Target, the C4-dicarboxylate transport transcriptional regulatory protein DctD from Burkholderiaceae: MPNLIVIIEDDAGLRRAVERLLSVAGFVARSFGSAEEPGAVESASAADCLILDMQLPGLSGFAFYETLGAPRPPVVFTTAFDSAATREAVERAGPHAALIKPFLGMALLDAVRNATRGPP

Starting minibinder: MSKLIEELKNINLKEMKDYKEYAEKFKEVYEIFKSEEYSKEELEEILELVKKHTSYILAHFNPGKDSKSYEKLDKILEAIFDTLEEEINQ

All structures and binding effects described here were computed, and confirming them would take experiments.

## Candidate 1: N62V

The swap N62V, in the binder's loop between helices 3 and 4, was predicted to stabilize the complex greatly. Asparagine had rested against target P102 and F103, while valine kept only P102. Binder A59 gained a backbone hydrogen bond to target G105, and binder F61 met target L14 and A17, although helix 4 lost hydrogen bonds to target D11 and G13. The loop may have seated better around a nonpolar residue. This became the baseline, the best design so far.

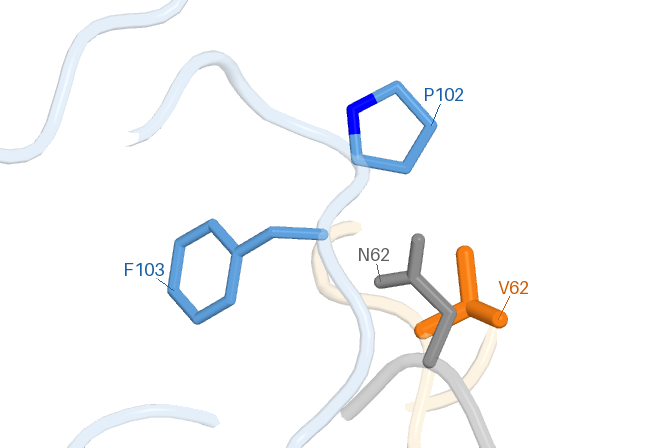
N62V beside target P102 and F103, with the old side chain gray, the new one orange and target residues blue. Throughout, dashed lines are the polar contacts of just the one model drawn; only those that persist from model to model count as bonds in the text.

## Candidate 2: Y70F

Y70F, in helix 4, had a strongly negative predicted effect. Tyrosine had lain against target R16 and A17 and hydrogen-bonded to target R20. Its hydroxyl may have mattered in this baseline, but the variant could not be placed reliably.

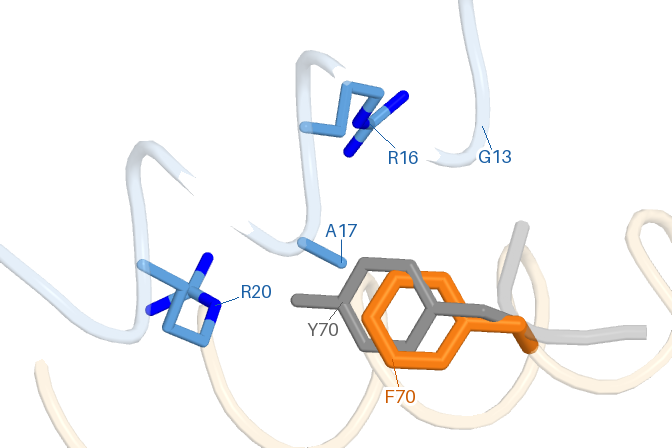
Y70F with target G13, R16, A17 and R20.

## Candidate 3: K51L

In helix 3, K51L was predicted to destabilize the complex severely. Lysine had only grazed target V24, too little to explain why the leucine variant had no dependable binding geometry.

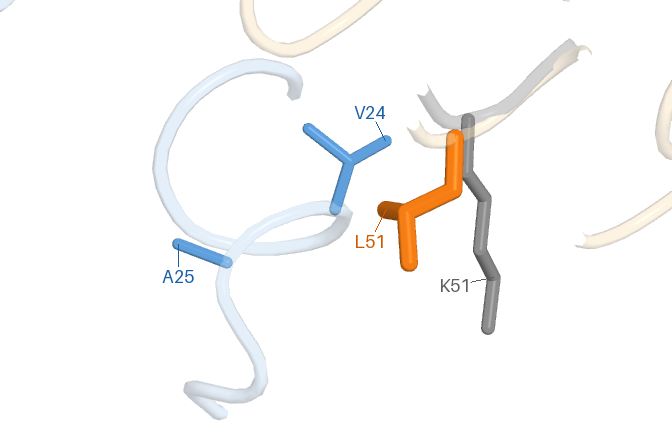
K51L laid onto the baseline pose, near target V24 and A25.

## Candidate 4: S55L

The predicted effect of S55L, also in helix 3, was positive. Serine had scarcely reached target L21 and V24, whereas leucine settled against target V24 and A25, probably burying more nonpolar surface. Binder Y70 and D74 lost their packing with target R16, but the swap was carried forward.

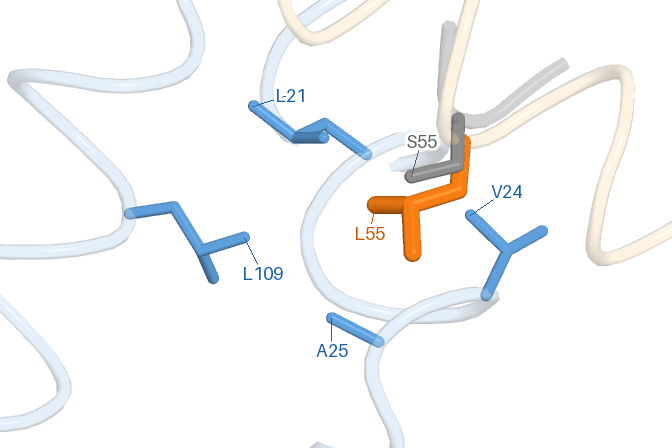
S55L with target L21, V24, A25 and L109.

## Candidate 5: K51E+F61K

For K51E+F61K, the predicted effect was sharply negative. Binder K51 had brushed target V24, and the backbone of loop residue F61 had hydrogen-bonded to target G105. No trustworthy arrangement emerged, and neither charge change could be blamed alone.

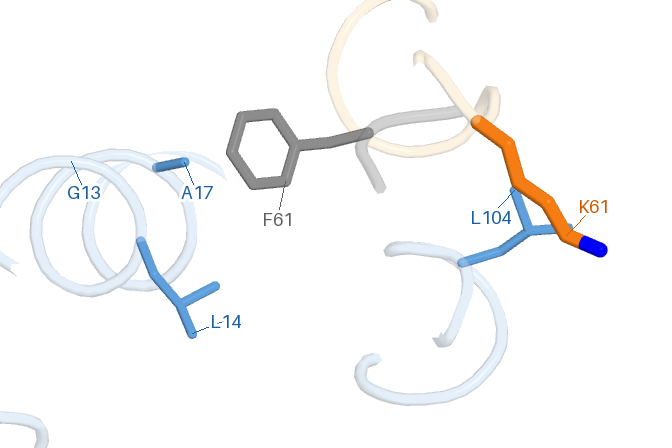
F61K laid onto the baseline pose, near target G13, L14, A17 and L104.

## Candidate 6: F61H+K75D

F61H+K75D was predicted to stabilize the complex and became the baseline. Histidine preserved the backbone bond to target G105. In helix 4, lysine had lacked a steady partner, while aspartate formed a salt bridge with target R16, and binder Y70 and D74 again packed against that arginine. Charge matching plausibly helped, though neither swap was tested alone.

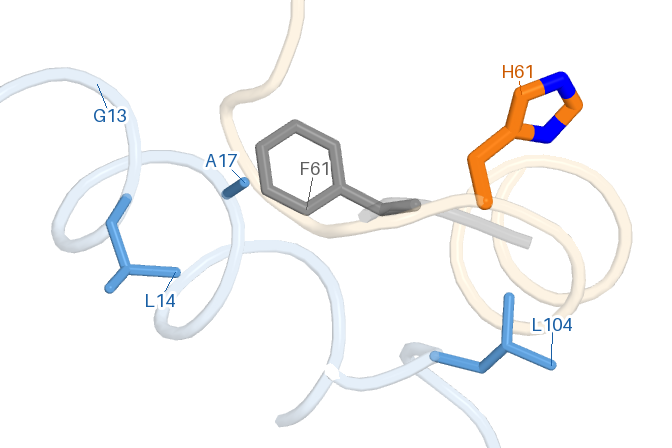
F61H with target G13, L14, A17 and L104.

## Candidate 7: A59V

A59V, late in helix 3, had an essentially neutral predicted effect and was not kept. Both residues touched target M106 and hydrogen-bonded to it through the backbone, so the extra bulk apparently added little.

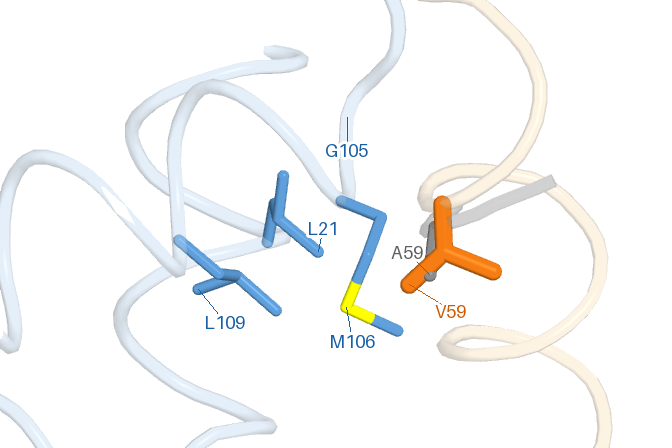
A59V with target L21, G105, M106 and L109.

## Candidate 8: L55N+H60L

Together in helix 3, L55N+H60L were predicted to destabilize the complex greatly. Binder L55 had covered target V24 and A25, while binder H60 had only skimmed target L104. Polar asparagine probably suited that nonpolar patch poorly, but the paired swaps and an uncertain pose left the cause open.

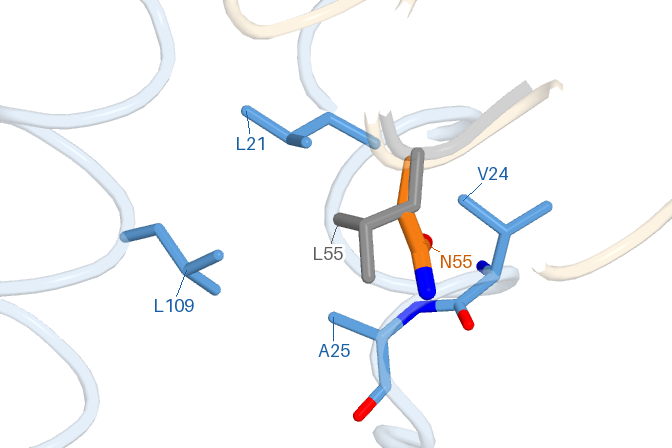
L55N laid onto the baseline pose, near target L21, V24, A25 and L109.

## Candidate 9: A59F+H61L

A59F+H61L had a negative predicted effect. Phenylalanine reached beyond target M106 to L21 and L109 and gained a backbone bond to target G105. However, binder position 61 lost its own bond to that glycine, and binder L55 slipped off target A25. These losses may have outweighed the added packing.

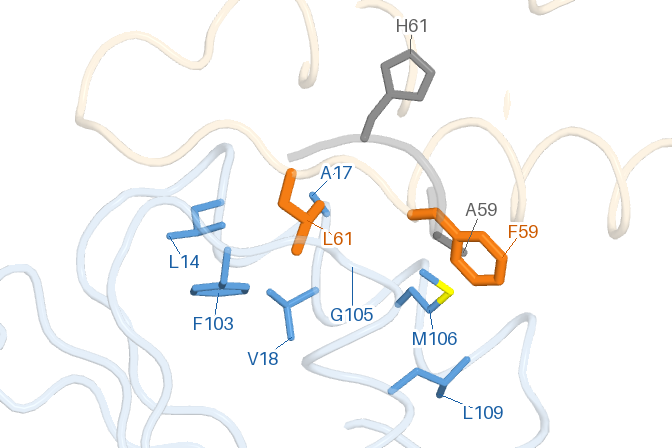
A59F+H61L with target residues including F103, G105, M106 and L109.

## Candidate 10: D74A+F81V

The helix 4 pair D74A+F81V was predicted to destabilize the complex severely. Alanine gave up aspartate's salt bridges to target R16 and R20, and valine lost phenylalanine's contact with target R20 and V24. Binder T54 and Y70 also lost packing. New contacts, including a salt bridge from binder E78 to target R20, apparently could not compensate.

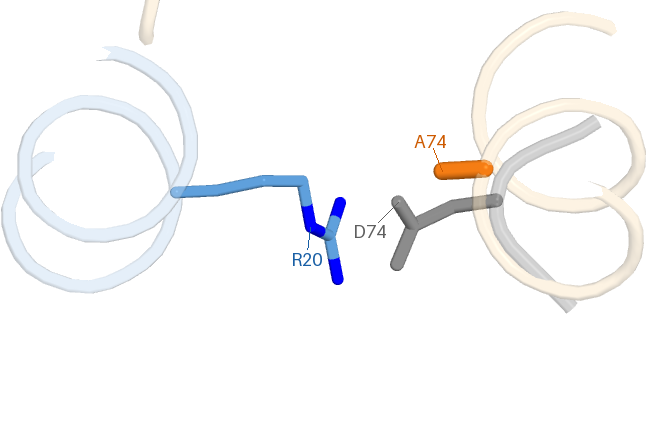
D74A near target R20, with the old binder laid onto the new pose.

## Candidate 11: Y70D+D75Q

With Y70D+D75Q, the predicted effect was negative. The tyrosine ring's contact with target R16 and A17 disappeared, as did the salt bridge from binder position 75 to target R16. Neither replacement found a steady partner, so either loss could have contributed.

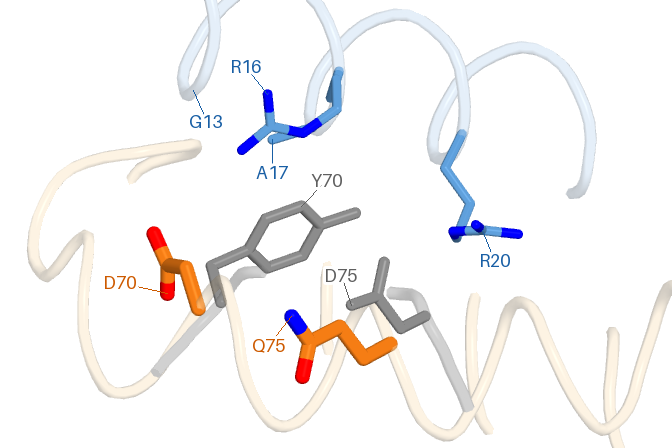
Y70D+D75Q with target G13, R16, A17 and R20.

## Candidate 12: L58Y+G64D

L58Y+G64D was predicted to destabilize the complex greatly. In helix 3, tyrosine retained leucine's contacts with target R20 and L21. In the loop, where glycine had made only glancing contact, aspartate pressed against target G13 and L14 and hydrogen-bonded to the latter's backbone. It also approached target D11, suggesting charge repulsion, though tyrosine's bulk could not be excluded.

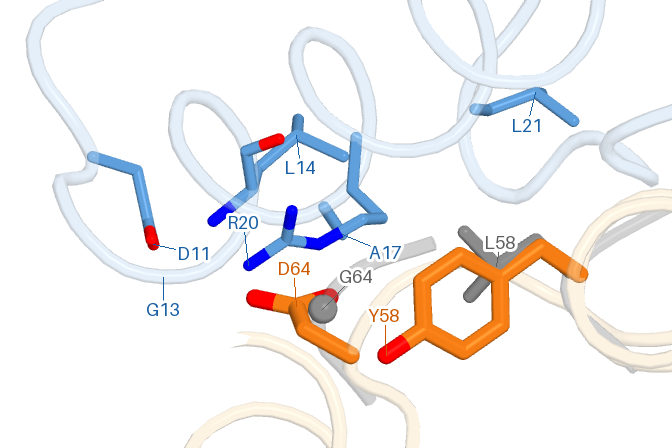
L58Y+G64D with target D11, G13, L14, A17, R20 and L21.

## Candidate 13: Y70F+E71A

Y70F+E71A had a positive predicted effect and became the baseline. Phenylalanine kept the ring against target R16 and A17, and alanine, like glutamate, hardly reached target R16, so the contacts did not explain the gain. Unlike in candidate 2, the tyrosine being replaced had no hydrogen bond to target R20, which may have made its hydroxyl dispensable.

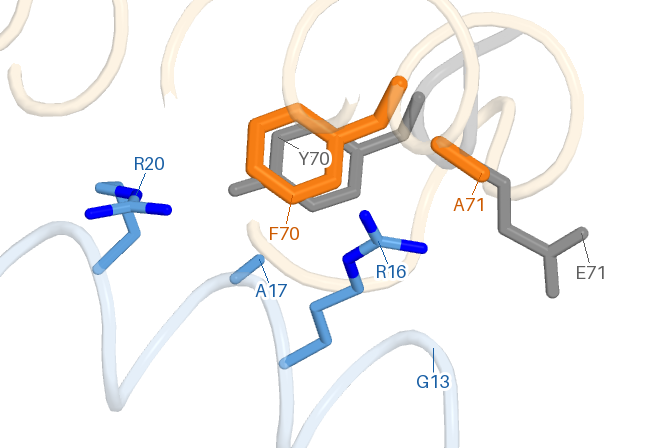
Y70F+E71A with target G13, R16, A17 and R20.

## Candidate 14: F70W

The predicted effect of F70W was strongly negative. The larger ring stayed on target A17 but traded target R16 for R20, while binder K51, P63 and D74 lost packing with target V24, L104 and R16, respectively. Tryptophan may have been bulky enough to shift the interface.

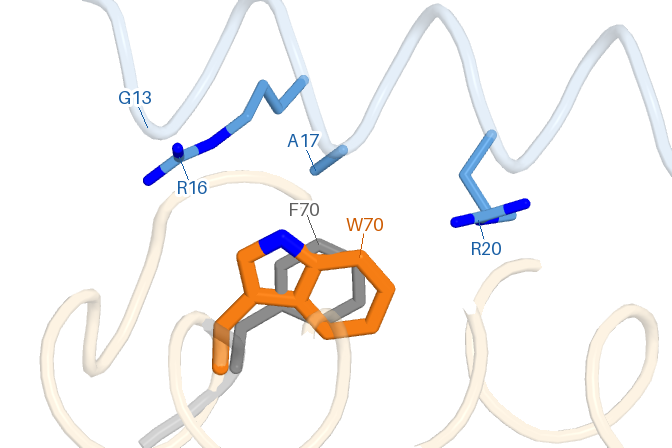
F70W with target G13, R16, A17 and R20.

## Candidate 15: A59M

A59M left predicted stability about the same, and the baseline stood. Methionine kept alanine's interactions with target M106 and added target L109, but binder K51 lost contact with target V24, perhaps offsetting the gain.

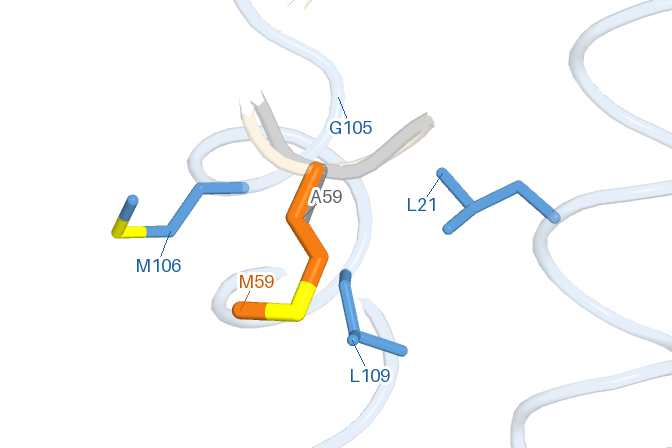
A59M with target L21, G105, M106 and L109.

## Candidate 16: V62Y

The loop swap V62Y had a roughly neutral predicted effect and was not retained. Tyrosine added target L14 and K101 to valine's contacts with target P102 and F103. Binder P63 exchanged target L104 for A17, and binder E78 formed a salt bridge with target R16. Broader contact brought no clear predicted benefit.

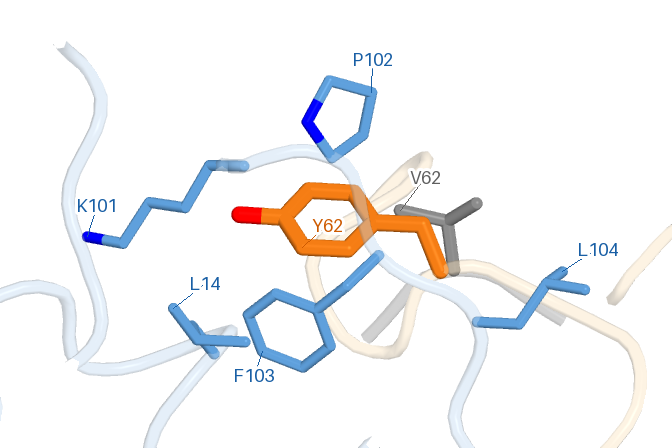
V62Y with target L14, K101, P102, F103 and L104.

## Candidate 17: L55D+A71E

L55D+A71E was predicted to destabilize the complex severely. Aspartate lost leucine's close fit against target V24 and A25, and binder K51, T54 and P63 also lost contacts, while glutamate leaned on target R16. A charge facing the nonpolar patch was a likely cost, although neither swap was isolated.

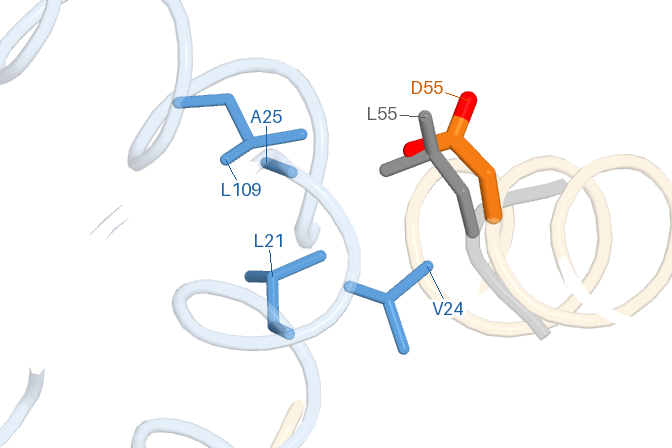
L55D with target L21, V24, A25 and L109.

## Candidate 18: A59F+H61R

A59F+H61R had a strongly negative predicted effect. Binder A59 and H61 had made backbone bonds to target M106 and G105, respectively, but the variant could not be positioned with confidence. As in candidate 9, phenylalanine at 59 came with the loss of histidine at 61, so their effects could not be separated.

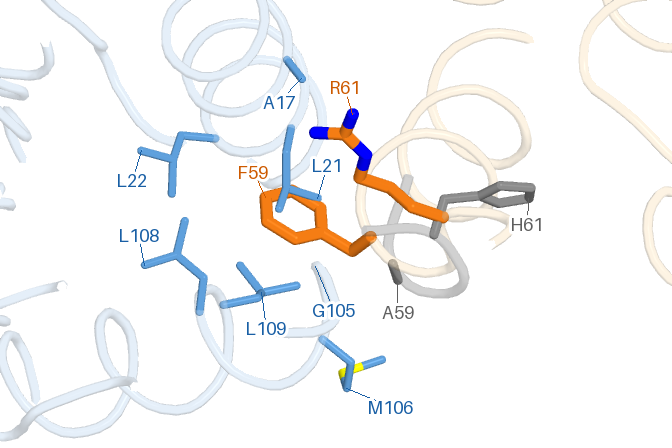
A59F+H61R laid onto the baseline pose, near target residues including L21, G105, M106 and L109.

## What the predictions favored

The best design was candidate 13, which carried S55L+F61H+N62V+Y70F+E71A+K75D and was predicted to form a far more stable complex than the starting binder, with a confidently modelled interface.

Its sequence: MSKLIEELKNINLKEMKDYKEYAEKFKEVYEIFKSEEYSKEELEEILELVKKHTLYILAHHVPGKDSKSFAKLDDILEAIFDTLEEEINQ

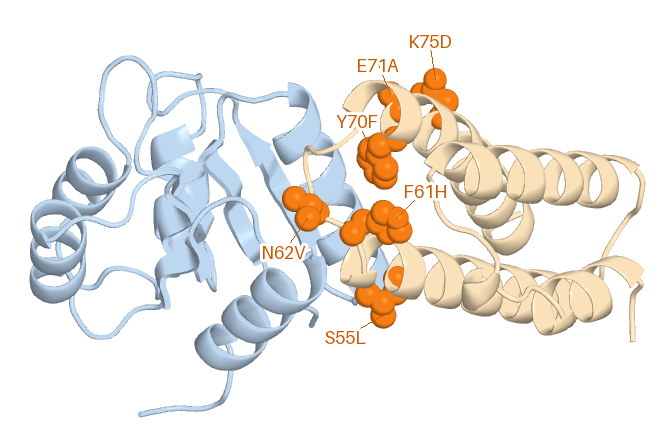
The whole final complex, with the target pale blue, the binder pale orange and side chains that differ from the start as orange spheres.

On binder helix 3, the predictions favored leucine at 55 against target V24 and A25, alongside binder T54 and L58 over target R20, L21 and V24. Binder A59 and H61 held target M106 and G105 through backbone hydrogen bonds, and position 59 accepted alanine, valine or methionine about equally. In the loop, valine or tyrosine at 62 suited target P102 and F103, with binder P63 packing next to it.

On helix 4, the favored pattern combined acids and rings. Binder D74 paired with target R16 and R20, and binder D75 with target R16. Binder F70, favored together with A71, covered target R16 and A17, while binder F81 covered target R20 and V24.

The predictions argued against tryptophan at binder position 70 and leucine at 51. Less certainly, because the swaps came in pairs, they disfavored polar residues at 55, an acid near target D11, phenylalanine at 59, leucine or basic lysine and arginine at 61, and removing the acids and rings that faced the target's arginines.